A nanobody against the Sulfolobaceae SseB protein N-terminal domain-containing protein

Target sequence, possibly a single domain of this protein: MDKELLNFLLNNEPQRIYKDDKYLEILNKLSEIDAKLQLLLKSKPNKSICEQILGKTYVIVSASEIDPKLHPSLFILDLDGEKVLVTFKDTIELLKMYFMIYKDQVEIKIPRRLTPLFGFLKKNGLIYLDHEDMTYKFV

Starting nanobody, numbered sequentially along its chain: QVQLQESGGGLVQPGGSLRLSCAASGSISENSLMGWYRQAPGKQREPVAISETDGRPGYAEPVKGRFTISRDNAQNKVYLQMNSLKPEDTAVYYCWLLDQRADTTSWGQGTQVTVSS

Modelled complex:
Amino acid sequence: MDKELLNFLLNNEPQRIYKDDKYLEILNKLSEIDAKLQLLLKSKPNKSICEQILGKTYVIVSASEIDPKLHPSLFILDLDGEKVLVTFKDTIELLKMYFMIYKDQVEIKIPRRLTPLFGFLKKNGLIYLDHEDMTYKFV
Amino acid sequence: QVQLQESGGGLVQPGGSLRLSCAASGSISENSLMGWYRQAPGKQREPVAISETDGRPGYAEPVKGRFTISRDNAQNKVYLQMNSLKPEDTAVYYCWLLDQRADTTSWGQGTQVTVSS
Repeated sequence: MDKELLNFLLNNEPQRIYKDDKYLEILNKLSEIDAKLQLLLKSKPNKSICEQILGKTYVIVSASEIDPKLHPSLFILDLDGEKVLVTFKDTIELLKMYFMIYKDQVEIKIPRRLTPLFGFLKKNGLIYLDHEDMTYKFV
Repeated sequence: QVQLQESGGGLVQPGGSLRLSCAASGSISENSLMGWYRQAPGKQREPVAISETDGRPGYAEPVKGRFTISRDNAQNKVYLQMNSLKPEDTAVYYCWLLDQRADTTSWGQGTQVTVSS
């Protein structure tokens, strides 16, 4: 269970008995998220990596800690031969759609949850603004 | 888990119109982002339109002024009104949904749009 979501549930007290259905709905959604994460990882327990992705949208880990073949749903980008950036492939596809739609305005239009990933990619030269079509692209 | 089902595709003559619909089978949060992308045979996916949480649209350049995205949160649907269709618009059109609270993305099955005389 994601620690941030758990903290939200614990700090957001239920008000009424009819909210038991709301609690069950939230618990079911947490179970669905956990099952989806386990499917995405399909390997040895990587819950700490998965939890970090949920909290930060991406993580930087040692290349030796992750096998790309065991994680078909993860996007893994080599940084320097020792470290890799890891996020969900779906996150990358969504980011690319924002690049194409908003072009050079994407920095102010990007969803808040994607801002840390966009900033890291830009700061580290992993994406660039192609002046031919004014669209950010991966190197 | 939200499942997405597109409908409304078909064969239409150049200059014609189609309205695509995307129905979500599960509960959609108010903070969900929704949109459309398309893929023609032998080509890469390209985005078409984004509907922000407040309903403001974003459009890819090739469709600006011709396509209109809208959403009905009460019915868990997003629509794409496509006017002044061109042969270049021929593609399979897919909807997508980002649930920002759950940090999950769902992708639809696609509906074929063919613009030909």

Every structure and outcome here reflects a computed view of the interface, not a laboratory measurement.

(1) The binder's Tyr59, in CDR2, only grazes target Ile101. Does Y59F make the binder–target association less stable? Prediction: No, stability is about the same. Phe59 grazes Ile101 just as tyrosine does, which suggests that the hydroxyl contributes little. The starting nanobody remains the best design so far.

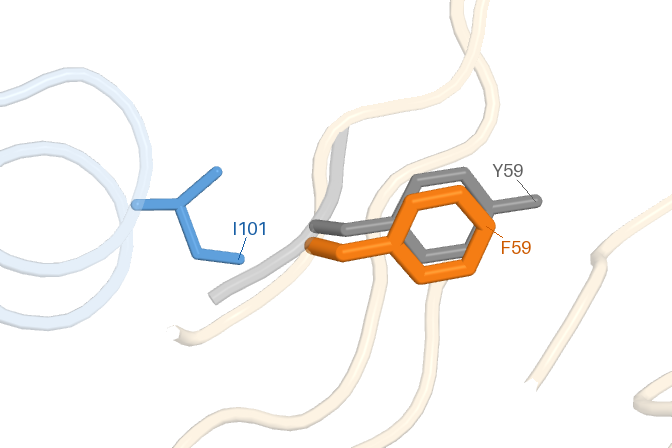
Y59F beside target Ile101, with the old side chain in gray, the new one in orange and the target residue in blue. Throughout, dashed lines are the polar contacts of just the one model drawn; a bond that most other predictions lack is treated as absent in the text.

(2) In the binder's CDR3, Gln100 makes a backbone hydrogen bond with target Arg113. Would you expect Q100N to loosen this binder's hold on the target? Prediction: Yes, it loosens greatly, and the candidate has no reliable placement on the target. Asparagine keeps the amide but is one carbon shorter and has different backbone preferences, so it may disturb the loop shape that supports the bond. Gln100 stays.

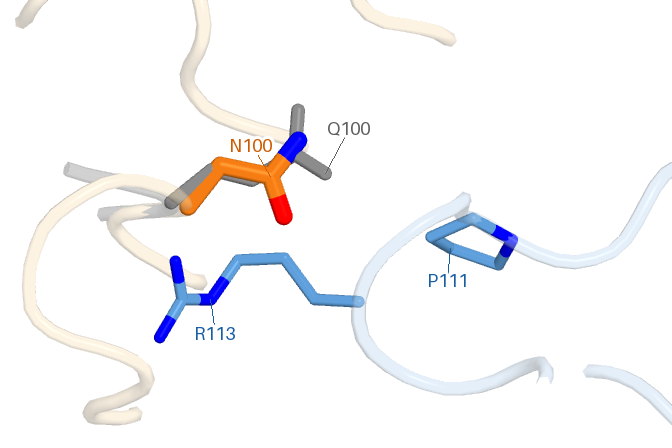
Q100N laid onto the earlier design's pose, with target Pro111 and Arg113.

(3) Ser27, in the binder's CDR1, has no lasting contact with the target. Should S27H be considered a gain-of-binding mutation? Prediction: No, the effect is about neutral. His27 finds no steady partner either, probably because the position lies too far from the target for a larger side chain to matter. The mutation is not kept.

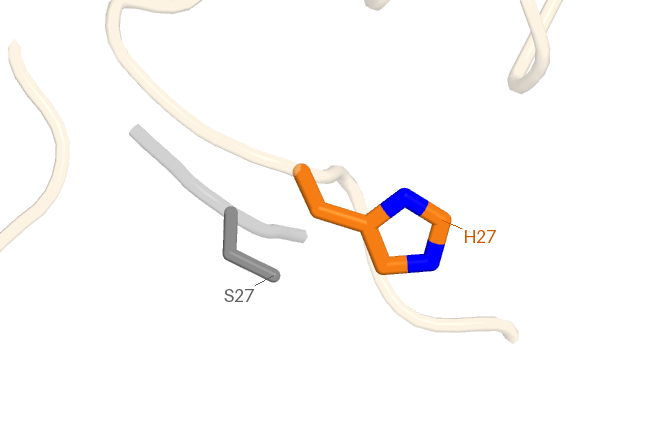
S27H, with no target residue close enough to be drawn.

(4) The binder's Pro57, in CDR2, brushes target Tyr102, while its Arg101, in CDR3, makes no consistent contact. Does P57S+R101N make the association less stable? Prediction: Yes, it becomes much less stable, and no clear bound arrangement emerges. Losing proline's rigidity or arginine's charge could matter, but the sparse contacts do not explain the loss, and the two effects cannot be separated. Both mutations are dropped.

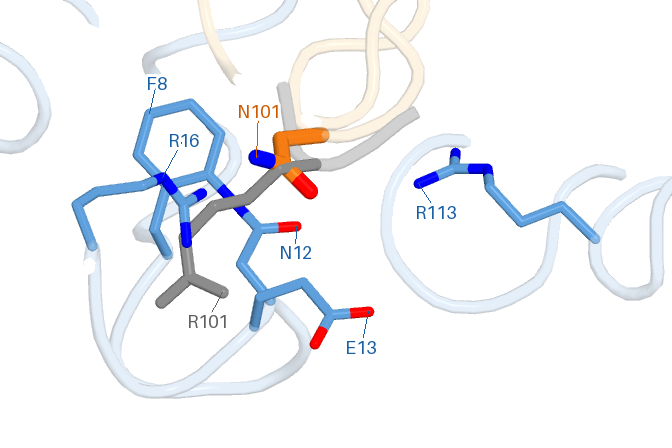
R101N, with target Phe8, Asn12, Glu13, Arg16 and Arg113.

(5) Arg56, in the binder's CDR2, sits near target Lys109, which is also positively charged. Would you expect R56K to loosen the hold? Prediction: No, it tightens it. Lys56 makes only light contact with target Tyr102 and Lys109. The charge is unchanged, so the benefit may come from a smaller charged group that more easily avoids its like-charged neighbor. This candidate becomes the best design so far.

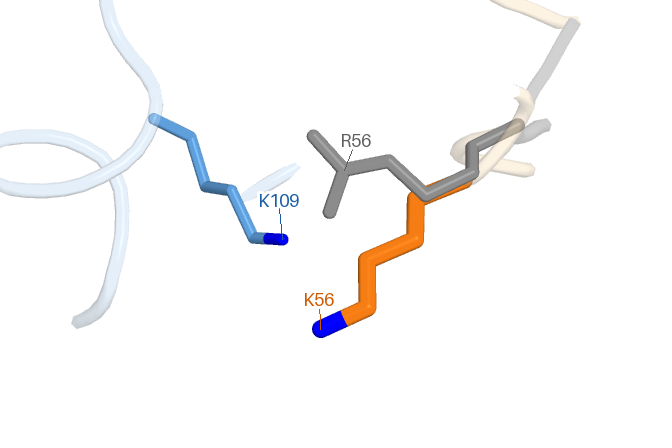
R56K beside target Lys109.

(6) The binder's Thr105, in CDR3, just reaches target Leu94. Should T105G be considered a gain-of-binding mutation? Prediction: No, it loses a great deal of binding, and the binder cannot be placed with confidence. Glycine removes the side chain and frees the backbone, so in this setting threonine may be bracing the loop or filling space beside Leu94. The best design so far is unchanged.

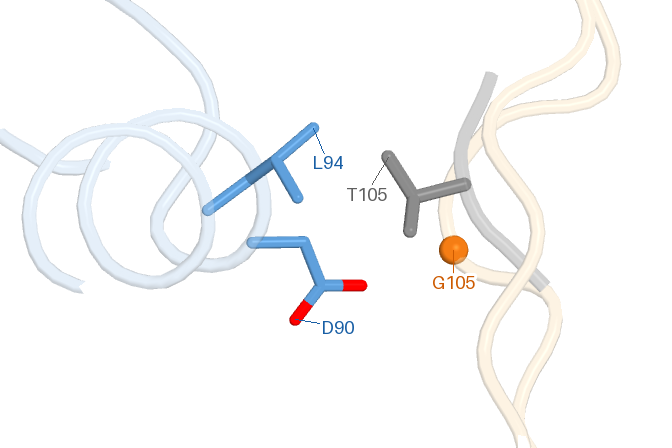
T105G laid onto the earlier design's pose, with target Asp90 and Leu94.

(7) In the best design so far, Leu33 of CDR1 rests against target Pro111, and the binder's Gln100 now only skims target Pro111, Arg112 and Arg113. Does L33M+Q100N make the association less stable? Prediction: Yes, stability falls sharply, leaving no well-defined complex. Q100N is already damaging alone in candidate 2 and could account for this, so the effect of methionine is unknown. Neither mutation is carried forward.

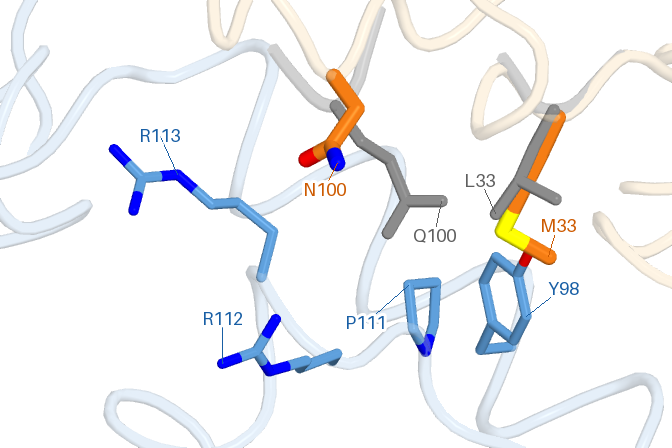
L33M+Q100N laid onto the earlier design's pose, with target Tyr98, Pro111, Arg112 and Arg113.

(8) Thr104, in the binder's CDR3, makes glancing contact with target Leu54. Would you expect T104S to loosen the hold? Prediction: No, the hold is essentially unchanged. Serine lacks threonine's methyl group and keeps no steady contact, so the touch on Leu54 seems to be worth little. Thr104 is retained.

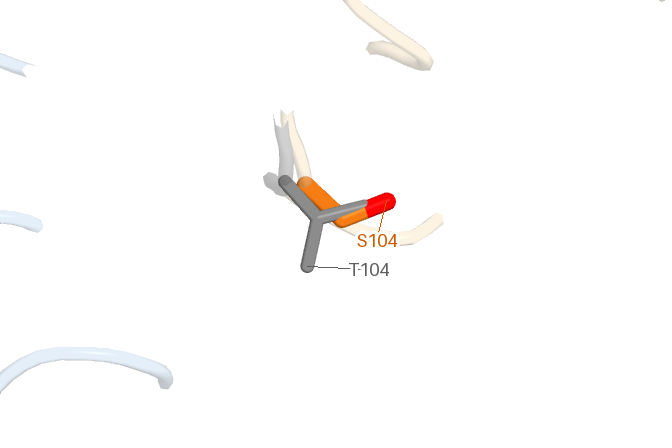
T104S, with no target residue near enough to be drawn.

(9) Return to the binder's Leu33, which lies against target Pro111. Should L33F be considered a gain-of-binding mutation? Prediction: No, it loses binding heavily, and the candidate finds no dependable position on the target. An aromatic ring can pack well against proline, but the interface as it is arranged here may not accommodate the extra bulk. The candidate is set aside.

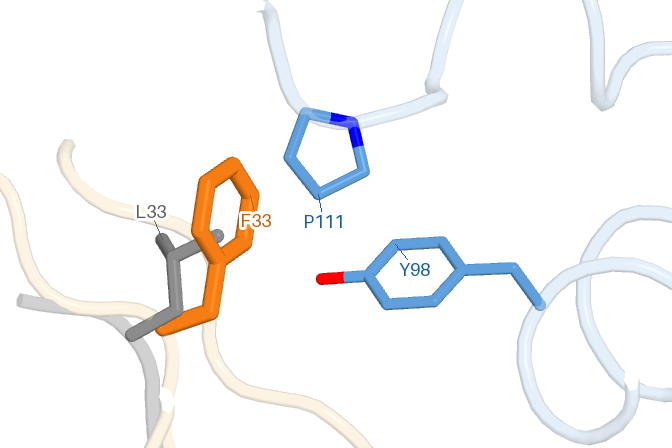
L33F laid onto the earlier design's pose, with target Tyr98 and Pro111.

(10) The binder's Thr105 still sits at the edge of target Leu94. Does T105S make the association less stable? Prediction: Yes, it becomes far less stable, with no trustworthy bound structure. Serine keeps the hydroxyl and still fares poorly, as glycine does. That points to threonine's methyl-bearing branch as the useful feature in this version of CDR3. Serine is not adopted.

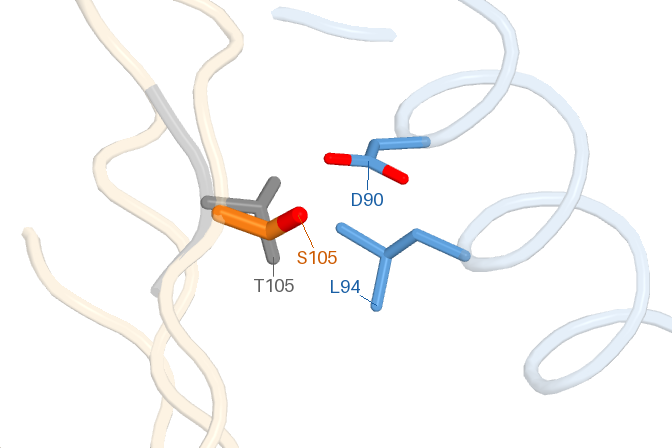
T105S laid onto the earlier design's pose, with target Asp90 and Leu94.

(11) Ile50, in the binder's CDR2, nestles against target Tyr98 and Ile101. Would you expect I50L to loosen the hold? Prediction: Yes, it loosens severely, and the binder's position becomes uncertain. Leucine matches isoleucine in size and is similarly hydrophobic, but it branches one carbon farther out. The fit against this target helix therefore seems to depend on shape. Ile50 stays.

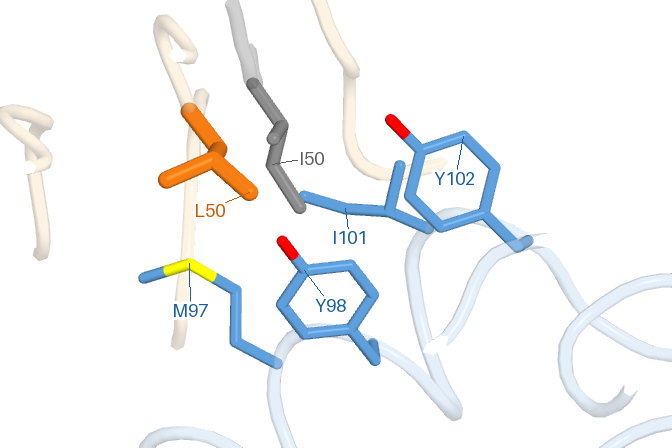
I50L, with target Met97, Tyr98, Ile101 and Tyr102.

(12) The binder's Glu52, also in CDR2, forms a hydrogen bond with target Tyr102. Should E52D be considered a gain-of-binding mutation? Prediction: No, it loses binding. The binder shifts on the target, and Asp52 lies against target Ile101 without the bond to Tyr102. The shorter side chain probably cannot deliver its carboxylate to the tyrosine hydroxyl, and a hydrophobic neighbor is a poor substitute. Glu52 is kept.

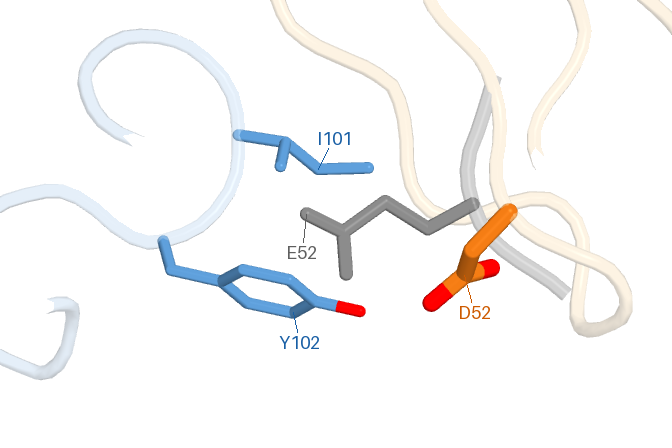
E52D with the old binder laid onto the new pose, beside target Ile101 and Tyr102.

(13) In the binder's CDR3, Leu98 presses against target Leu94 and Pro111, while Thr105 lightly touches the same Leu94. Does L98F+T105G make the association less stable? Prediction: No, association becomes more stable. Phe98 covers target Asp90, Thr91 and Leu94, and Gly105 makes a backbone hydrogen bond to that Asp90. Other contacts rearrange as well. The binder's Leu33 moves from target Pro111 to Leu94, its Ile50 trades target Ile101 for Met97, its Glu52 gains a hydrogen bond to target Tyr98, and its Trp107 loses one to target Asp90. Since T105G alone is harmful, L98F evidently changes what position 105 tolerates, perhaps because the ring replaces threonine's packing while glycine lets the backbone approach the helix. L98F is not tested alone, so the gain belongs to the pair. Both join R56K in the best design so far.

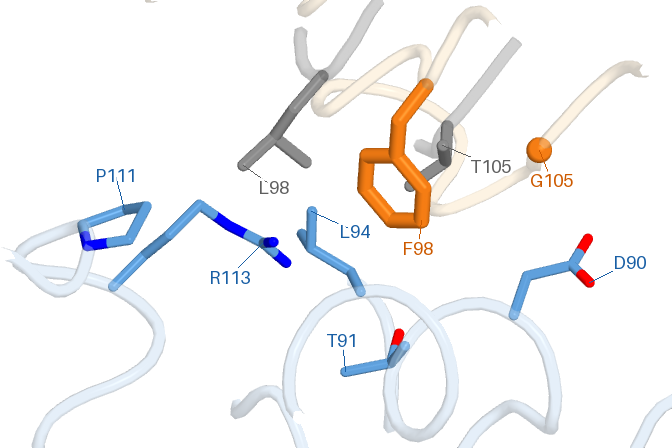
L98F+T105G, with target Asp90, Thr91, Leu94, Pro111 and Arg113.

(14) The binder's Leu33 now leans on target Leu94. Would you expect L33F to loosen this binder's hold? Prediction: No, it tightens it. Phe33 spans target Leu94, Tyr98 and Pro111. Target Glu93 also gains a hydrogen bond from the binder's Tyr37 and packing from its Trp96 and Trp107. The same mutation is very costly in candidate 9, and the only difference in sequence is L98F+T105G. The rearrangement that comes with that pair plausibly opens a space that the ring can fill. L33F is carried forward.

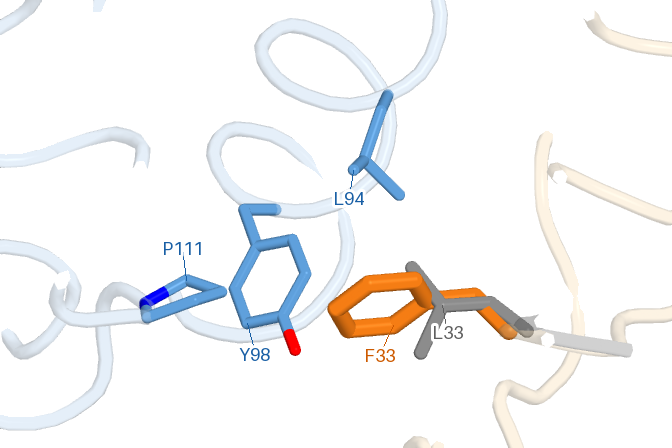
L33F with the old binder laid onto the new pose, beside target Leu94, Tyr98 and Pro111.

(15) The binder's Phe98 lies across target Asp90, Thr91 and Leu94. Should F98Y be considered a gain-of-binding mutation? Prediction: No, binding is about the same. Tyr98 on the binder keeps that packing and adds a hydrogen bond to target Thr91. The bond may do no more than repay the cost of taking the hydroxyl out of water. Phe98 remains.

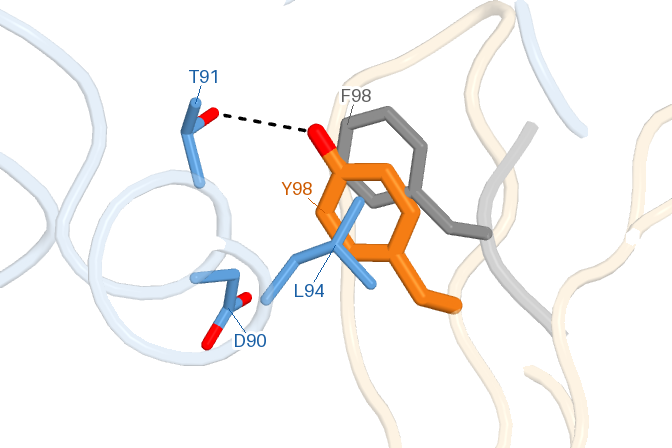
F98Y, with target Asp90, Thr91 and Leu94.

The best design overall is candidate 14, which carries L33F+R56K+L98F+T105G. It is predicted to bind far better than the starting nanobody, and its interface is modelled with confidence.

Final sequence: QVQLQESGGGLVQPGGSLRLSCAASGSISENSFMGWYRQAPGKQREPVAISETDGKPGYAEPVKGRFTISRDNAQNKVYLQMNSLKPEDTAVYYCWLFDQRADTGSWGQGTQVTVSS

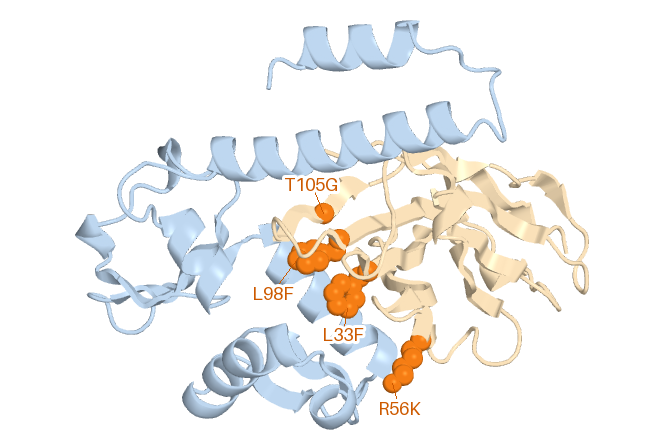
The whole final complex, with the target in pale blue, the binder in pale orange and the side chains that differ from the start as orange spheres.

What, then, does this target want from a binder? The predictions favor hydrophobic and aromatic side chains over the helical face formed by its Leu94, Met97, Tyr98 and Ile101. The binder's Phe33, Trp96 and Phe98 gather around target Leu94, with Phe33 also reaching target Pro111, and tyrosine serves about as well at binder position 98. The binder's Ile50 fits against target Met97 and Tyr98. The nanobody framework takes part too, with Tyr37 on target Met97, Pro47 on target Met97, Met100 and Ile101, and Trp107 on target Glu93, although no candidate varies these positions or Trp96.

Around that core, the favored design supplies polar partners. Its Glu52 has the reach to bond with target Tyr98 and Tyr102, its Tyr37 bonds with target Glu93, and its Gly105 backbone meets target Asp90. Its Asp103 forms a salt bridge with target Arg113 while lying against target Leu54 and Phe88. Near target Lys109, lysine is preferred to arginine at binder position 56.

The predictions argue against shortening the binder's Glu52 or Gln100, moving the branch of Ile50, or introducing P57S+R101N, and they show little effect from the mutations tried at positions 27, 59 and 104. Above all, they favor choosing binder positions 33, 98 and 105 together. With leucine at 98, trimming Thr105 or placing phenylalanine at 33 is very costly, whereas Phe33, Phe98 and Gly105 together belong to the best predicted interface.